# Nanobody replacements against an Exiguobacterium sigma-70 region 2 protein

The starting design is a nanobody (VHH) modelled against a mostly helical face of an RNA polymerase sigma-70 region 2 domain-containing protein from Exiguobacterium.

Target sequence: MRTDTELFKQIELKNKQALEALYDRYEKSLYLFLTRMLNDENRVQLTLRQIFQDVWTSPNQYPSIHGYLIKAVKQVRSQREPIH

Starting design: QVQLVESGGGLVQPGGSLRLSCAASGFTEETFIDLSMGWFRQAPGQGLEAVAAIILFDGTTYYADSVKGRFTISRDNSKNTLYLQMNSLRAEDTAVYYCAALGRLPYGTDTSEAYWGQGTLVTVSS

Modelled complex:
């Protein structure tokens, strides 16, 4: 079983298989977590996409998937009720 | 079987303090440290808001701007327990507070799980 650290190292090298493995490991748990928070299927799917896009583009920003989750949740929460 | 159980909620006056606990059962200390955990709250008529989070492996913490300097997240890995120390409480902190966790399953699978507690009510009122 590849560790999360190994997957992130391979993602730094742009190994798409490593990103897919990370996605398979976390997709269902992230989905359930975000569904509880957002209760909006479209926003859940958008947030999931953003998490893995951030991992792909900036795999050194956080040491684990959990940092990317927290970043994404903060951004979605601040945009939940946009008012000028 | 995995469970998160919150405790420590109650009624407190503005300016007061409370300490919330979240006991995580069904983990060994070794599997508990693989989690990230956090506190989330839902005020009446509002959606859930992330309050604070911690990555148990390295101790990295995050706080909502509204609670920075007033709330402190911590843990005791030997007791599989997460804490939220809430100081200088305000009326707007009134909410149901939920403990949540995300991480790999306790039996070492290649998948992960999300867990939520049932919540504990905090009321800040004069």
């Amino acid at each position: 079983m590849r560790t999360d650290t190994e997957l992130f190292k391979q993602i730094e090298l742009k190994n798409k298989q490593a990103l897919e493995a990370l996605y398979d490991r976390y997709e269902k748990s992230l989905y359930l977590f975000l569904t509880r928070m957002l209760n909006d299927e479209n926003r859940v799917q958008l947030t999931l996409r953003q998490i893995f896009q951030d991992v792909w583009t900036s795999p050194n920003q956080y040491p684990s998937i959990h940092g990317y989750l927290i970043k994404a949740v903060k951004q979605v929460r601040s945009q939940r009720e946009p008012i000028h | 079987q995995v469970q998160l159980v919150e405790s420590g909620g109650g009624l407190v006056q503005p300016g007061g303090s409370l300490r919330l606990s979240c006991a995580a059962s069904g983990f060994t200390e070794e599997t508990f440290i693989d989690l990230s955990m956090g506190w989330f709250r839902q005020a009446p008529g509002q959606g859930l808001e992330a309050v604070a989070a911690i990555i148990l492996f390295d101790g990295t913490t995050y706080y909502a701007d509204s609670v920075k300097g007033r709330f402190t997240i911590s843990r005791d890995n030997s007791k599989n327990t997460l804490y939220l120390q809430m100081n200088s409480l305000r009326a707007e902190d009134t909410a149901v507070y939920y403990c949540a966790a995300l991480g790999r399953l306790p039996y070492g699978t290649d998948t992960s799980e999300a867990y939520w507690g049932q919540g504990t009510l905090v009321t800040v009122s004069s």

Numbering is sequential along each chain, with no antibody scheme. The binder's CDR3 lies along target Arg25, Tyr26, Ser29 and Phe33, while CDR1 and CDR2 meet target His66 and Ile70. Framework residues Phe40, Leu48 and Trp116 cover target Phe33, Arg36 and Met37.

All structures and outcomes here are computed predictions, with nothing measured in a lab. Each mutant is built on and compared with the parent sequence, the best binder design so far.

## Histidine in place of Ser112

Ser112 in CDR3 hydrogen-bonds to target Ser29 and the Arg25 backbone, and rests against target Tyr26. The short version for histidine: worse binding is predicted. No reliable pose emerges, but the ring may be too large for this close approach.

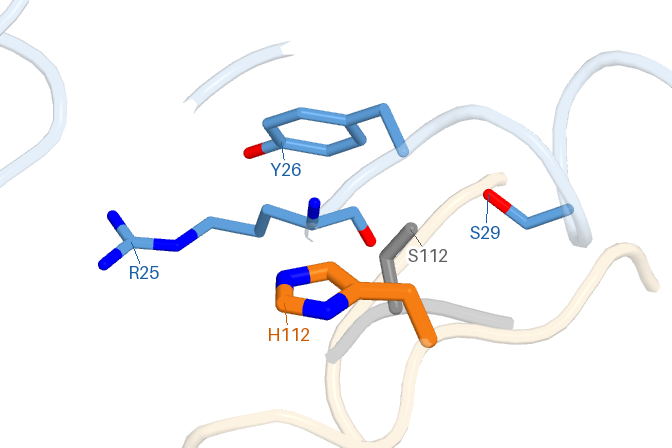
Ser112 (gray) and its histidine replacement (orange), with target Arg25, Tyr26 and Ser29 (blue). Here and below, any dashes link polar atoms that lie close in one sampled model; a bond that most other predictions lack is treated as absent in the text.

## Lysine in place of Ala53

Ala53 in CDR2 touches target Ile70. With lysine, predicted binding shows a large loss relative to the parent sequence. Its placement is uncertain, though a long, charged chain plausibly suits this nonpolar contact poorly.

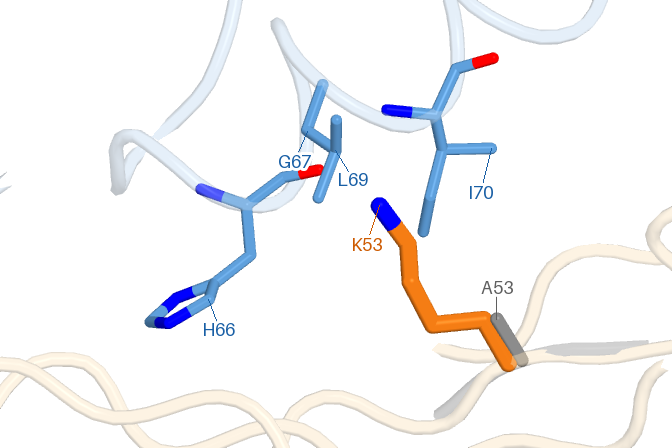
Lysine replacing Ala53, overlaid on the parent pose, with target His66 and Ile70.

## Tyrosine in place of Leu102

Leu102 in CDR3 contacts target Ser29 and His66, with a backbone hydrogen bond to the latter. Taken on its own, tyrosine appears to disfavor predicted binding strongly. The complex is not confidently modelled; the ring may crowd the target helices.

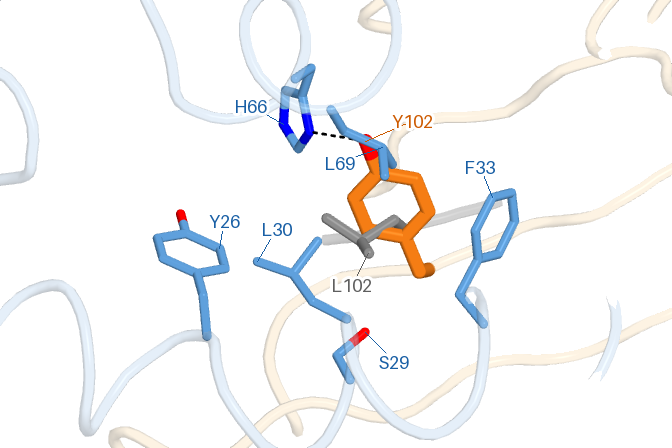
Tyrosine replacing Leu102, with target Ser29, Phe33 and His66.

## Phenylalanine in place of Tyr62, glutamate in place of Ser112

Binder Tyr62 in CDR2 touches the target's own Tyr62 and Ile70, while Ser112 bonds to target Arg25 and Ser29. In short, the pair is predicted to weaken binding. There is no dependable pose, and neither replacement can be blamed separately.

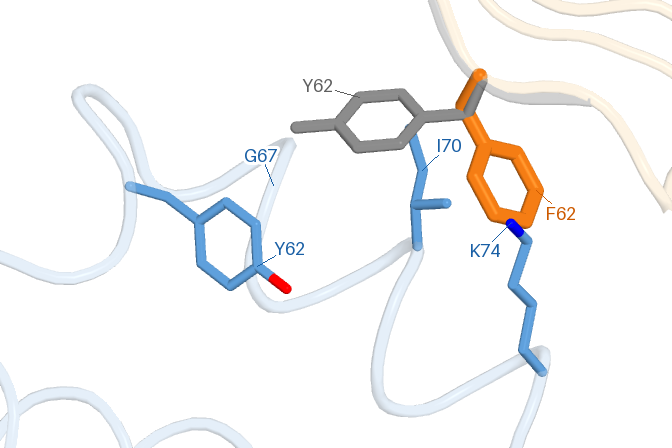
Phenylalanine replacing binder Tyr62, overlaid on the parent pose, with target Tyr62, Ile70 and Lys74.

## Tryptophan in place of Asp110

Asp110 in CDR3 forms a salt bridge with target Arg25 and touches target Met1. For tryptophan, the computed result is a large loss of binding. The new contacts are unresolved, so added bulk and lost charge both remain possible causes.

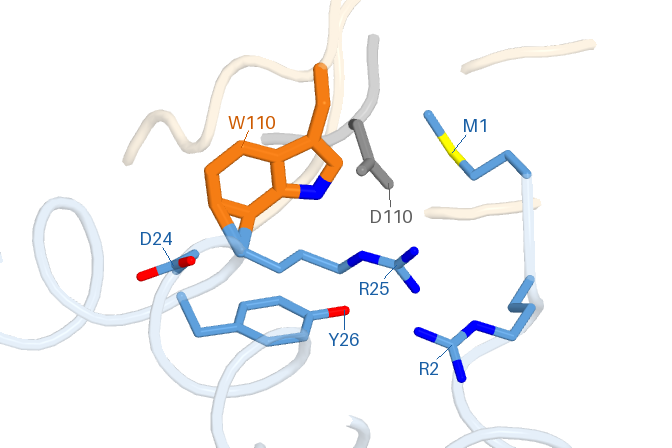
Tryptophan replacing Asp110, with target Met1 and Arg25.

## Arginine in place of Tyr62

Binder Tyr62 lies against target Tyr62 and Ile70. By itself, arginine is predicted to weaken binding greatly. The model settles on no trustworthy arrangement; lost ring packing and a positive charge near target Lys74 may both contribute.

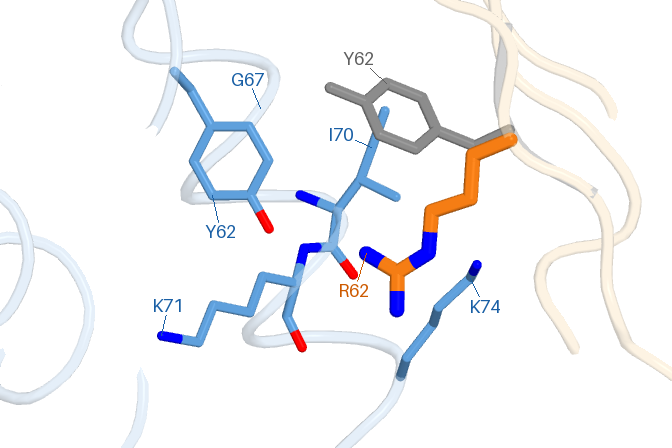
Arginine replacing binder Tyr62, overlaid on the parent pose, with target Ile70, Lys71 and Lys74.

## Valine in place of Ala114

Ala114 in CDR3 sits on target Ser29 and Phe33. The short version for valine: much better binding is predicted, and this mutant becomes the parent sequence. Valine keeps those contacts and reaches target Leu32, probably filling a hydrophobic patch more completely. Elsewhere, binder Ala100 loses contact with target Phe33, and Trp116 with target Met37.

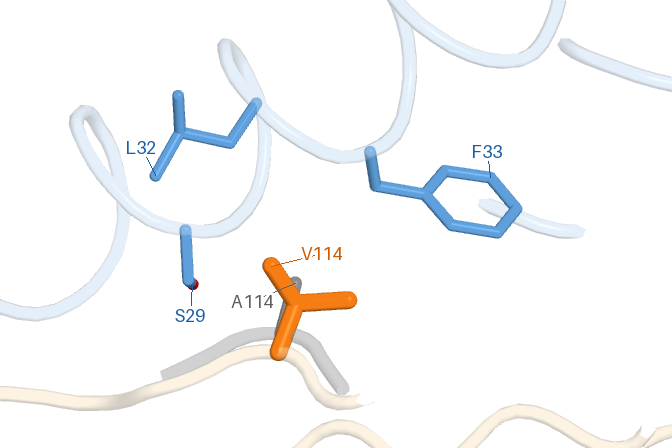
Valine replacing Ala114, with target Ser29, Leu32 and Phe33.

## Tyrosine in place of Ser36

Ser36 in CDR1 touches and hydrogen-bonds to target His66. With tyrosine, modelled binding falls far below that of the parent sequence. The ring reaches target Phe33, His66 and Ile70, but the hydrogen bond disappears and binder Ala53 leaves target Ile70. The extra bulk seems to disturb the surrounding fit.

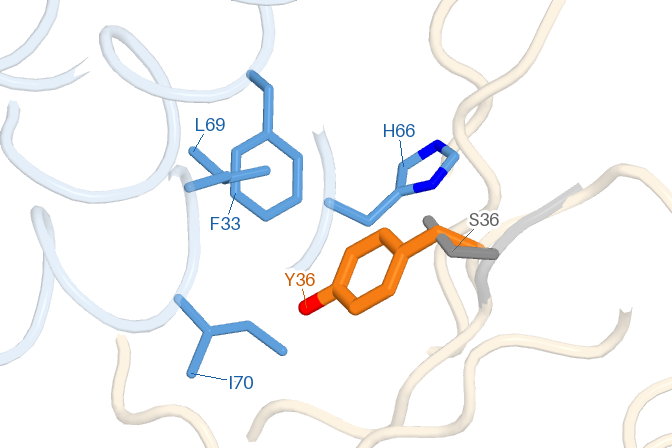
Tyrosine replacing Ser36, with target Phe33, His66 and Ile70.

## Methionine in place of Tyr62

Binder Tyr62 now rests on target Ile70 alone. Taken on its own, methionine appears to disfavor predicted binding. It touches target Ile70 and Lys74, so lost contacts do not explain the result; a flexible chain may pack less firmly than a ring.

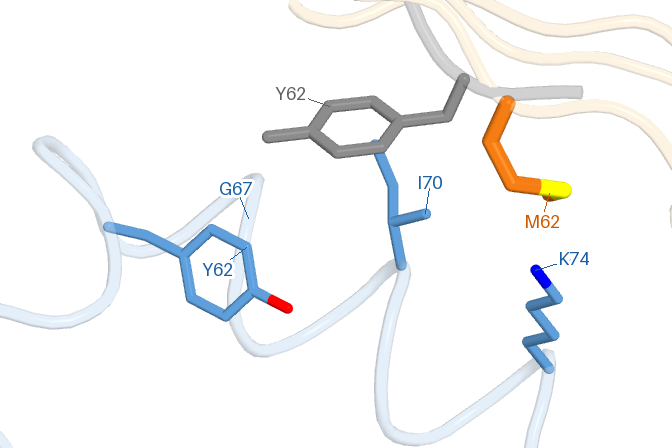
Methionine replacing binder Tyr62, with target Ile70 and Lys74.

## Glycine in place of Asp110

Asp110 still pairs with target Arg25 and touches target Met1. In brief, glycine is expected to weaken binding. It only grazes those residues, although binder Tyr62 gains contact with target Lys74. The missing salt bridge or a looser loop could account for the loss in this parent sequence.

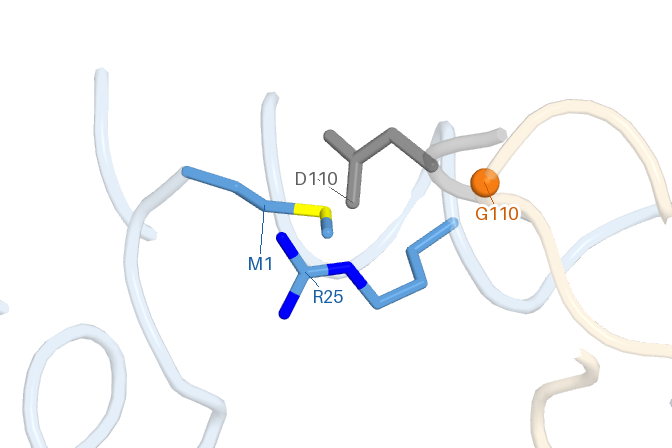
Glycine replacing Asp110, with target Met1 and Arg25.

## Glycine in place of Leu35, serine in place of Phe57

Neither Leu35 in CDR1 nor Phe57 in CDR2 touches the target consistently. Predicted binding for the pair shows a gain, and both replacements join the parent sequence. Gly35 just brushes target His66, Ser57 makes no lasting contact, and binder Asp34 comes near the like-charged target Asp4. These contacts do not explain the gain, which cannot be assigned to either replacement.

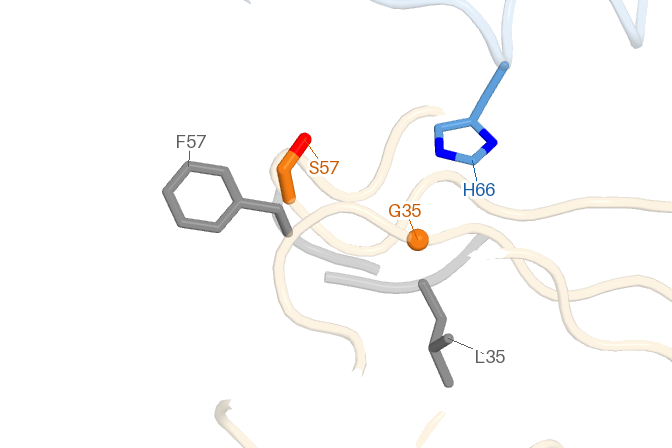
Glycine replacing Leu35 and serine replacing Phe57, with target His66.

## Lysine in place of Ser112

Ser112 retains its hydrogen bonds to target Arg25 and Ser29, beside Tyr26. Alone, lysine is expected to disfavor binding strongly. No clear pose results, but its length and its charge near target Arg25 are plausible liabilities.

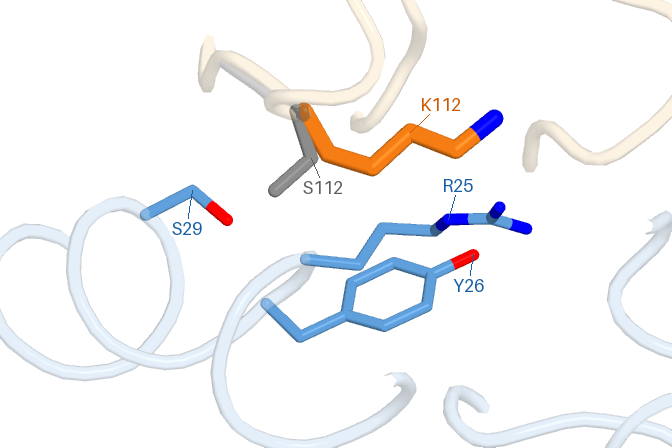
Lysine replacing Ser112, with target Arg25, Tyr26 and Ser29.

## Alanine in place of Ser36

Ser36 offers its hydroxyl to target His66. The short version for alanine: predicted binding is about the same, and the parent sequence keeps serine. Alanine still touches target His66 without the hydrogen bond, suggesting that small size matters more than the hydroxyl.

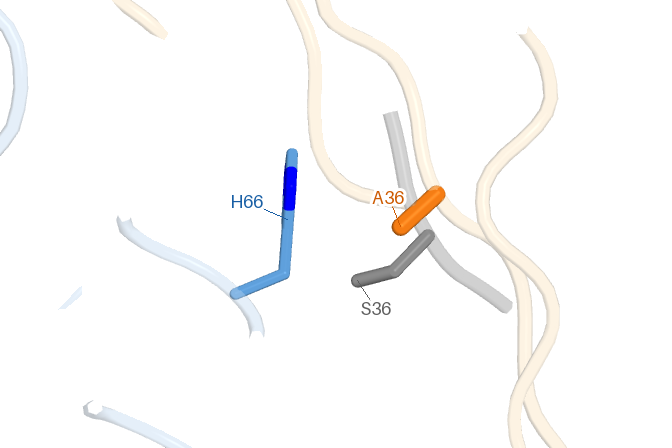
Alanine replacing Ser36, with target His66.

## Leucine in place of both Tyr62 and Ser112

Binder Tyr62 here contacts target Ile70 and Lys74, while Ser112 bonds to target Arg25 and Ser29. The computed result is a large loss of binding. Without a reliable pose the cause is unclear, though the loss agrees with earlier mutants at both positions.

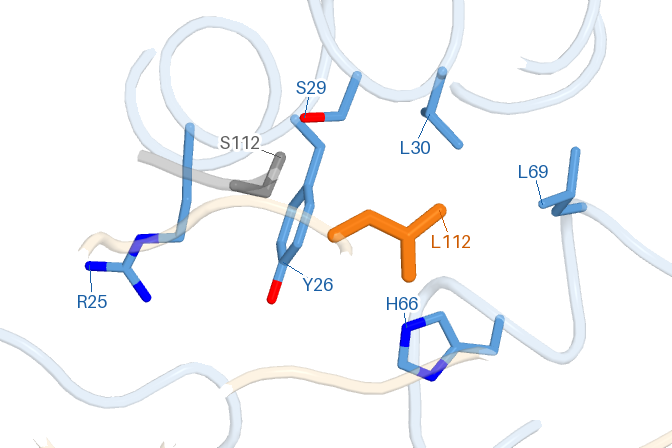
Leucine replacing Ser112, with target Arg25, Tyr26 and Ser29.

## Asparagine in place of Asp34, lysine in place of Leu102

Asp34 in CDR1 lies near target Asp4 and makes a backbone hydrogen bond to target His66; Leu102 now touches target Tyr26 and Ser29. Together, the replacements appear to disfavor predicted binding strongly. The pose is uncertain. Burying lysine's charge could be costly, but its effect is not isolated.

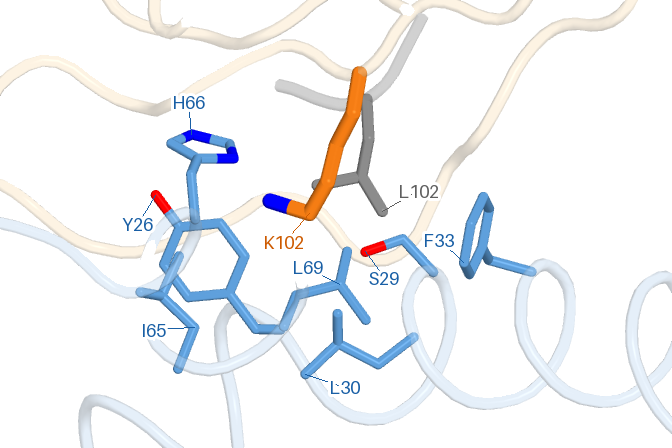
Lysine replacing Leu102, overlaid on the parent pose, with target Tyr26, Ser29 and His66.

## Alanine in place of Ser36, proline in place of Asp110

Ser36 bonds to target His66, and Asp110 pairs with target Arg25. In short, this mutant is predicted to bind much worse. Alanine stays against target His66, while proline scarcely reaches target Asp24 and Arg25. Since alanine alone is modelled as neutral, proline is the likelier cause, perhaps by constraining the loop as well as removing the charge.

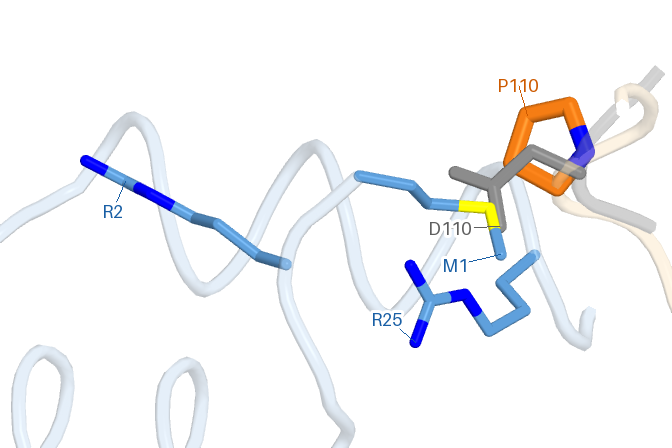
Proline replacing Asp110, with target Met1, Arg2 and Arg25.

## Leucine in place of Glu29

Binder Glu29 in CDR1 has no persistent contact with the target. With leucine, predicted binding shows a gain over the parent sequence, and the replacement is carried forward. Leucine makes no consistent contact either, so the interface offers no direct explanation.

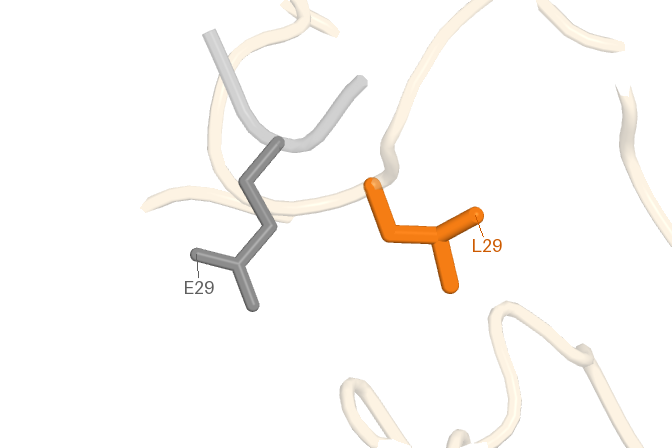
Leucine replacing binder Glu29, with no target residue close enough to draw.

## Glycine in place of Asp110, alongside Leu29

Asp110 now touches target Met1 and holds target Arg25 through a salt bridge and a backbone hydrogen bond. Taken on its own, glycine appears binding-neutral in this prediction, and aspartate stays. Glycine again makes only glancing contact with both residues. Given its earlier loss, the value of the salt bridge seems to depend on the rest of the binder.

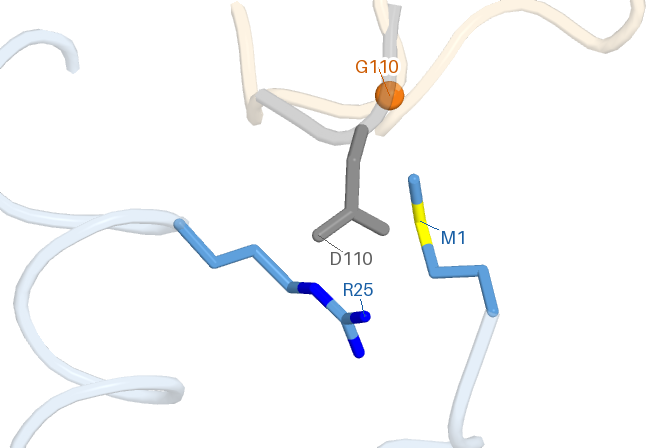
Glycine replacing Asp110, with target Met1 and Arg25.

## Isoleucine in place of Ser112

Ser112 lies against target Arg25 and Tyr26, bonding to the Arg25 backbone and to Ser29. The short version for isoleucine: much worse binding is expected. It touches all these residues and makes a backbone hydrogen bond to target Ser29, but the hydroxyl and the backbone pairing with target Arg25 are gone. Binder Val114 also loses target Leu32, suggesting that the branched side chain displaces the loop.

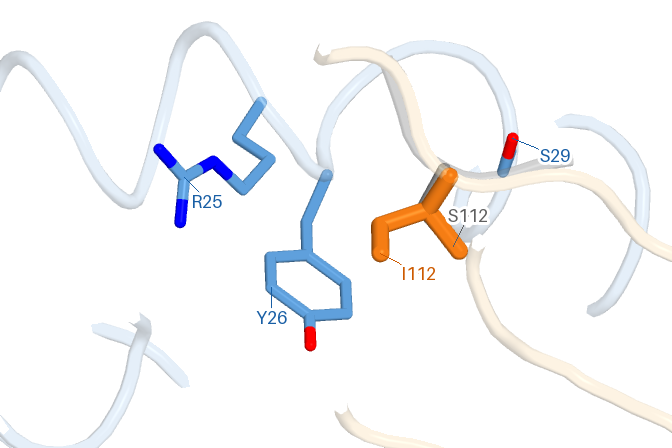
Isoleucine replacing Ser112, with target Arg25, Tyr26 and Ser29.

## The resulting design and the target's preferences

The best design of the series carries Leu29, Gly35, Ser57 and Val114. It has a confidently modelled interface and is predicted to bind far better than the starting design.

Final sequence: QVQLVESGGGLVQPGGSLRLSCAASGFTLETFIDGSMGWFRQAPGQGLEAVAAIILSDGTTYYADSVKGRFTISRDNSKNTLYLQMNSLRAEDTAVYYCAALGRLPYGTDTSEVYWGQGTLVTVSS

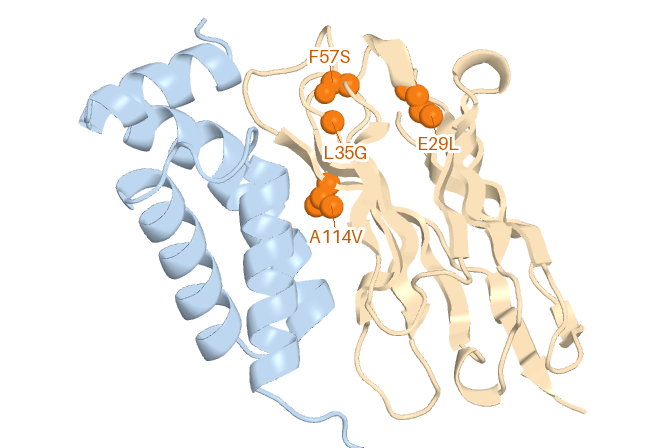
The whole final complex, with the target pale blue, the binder pale orange and side chains that differ from the start as orange spheres.

The predictions favor a CDR3 fitted closely to the target helix from Arg25 to Phe33. Valine at binder position 114 gives the largest gain, covering target Ser29, Leu32 and Phe33. Position 112 favors small, hydrogen-bonding serine, and every mutant with something larger there fares worse. Leucine remains the preferred choice at 102. Aspartate is the safest at 110, opposite target Arg25, although glycine is tolerated in the final sequence.

Outside CDR3, the predictions favor serine or alanine at binder position 36 against target His66, alanine over lysine at 53, and tyrosine at 62 against target Ile70. Framework Phe40, Leu48 and Trp116 cover the target's Phe33, Arg36 and Met37 patch, and Glu49 pairs with target Arg77, though no mutant tests them. Binder Leu29 and the Gly35 and Ser57 pair are favored for reasons the contacts leave open.

The choices to avoid, on these predictions, are bulky rings at binder positions 36, 102, 110 and 112, long positive side chains at 53, 62 and 112, and probably proline at 110. This surface seems to reward a modest addition of hydrophobic volume that leaves the close fit intact.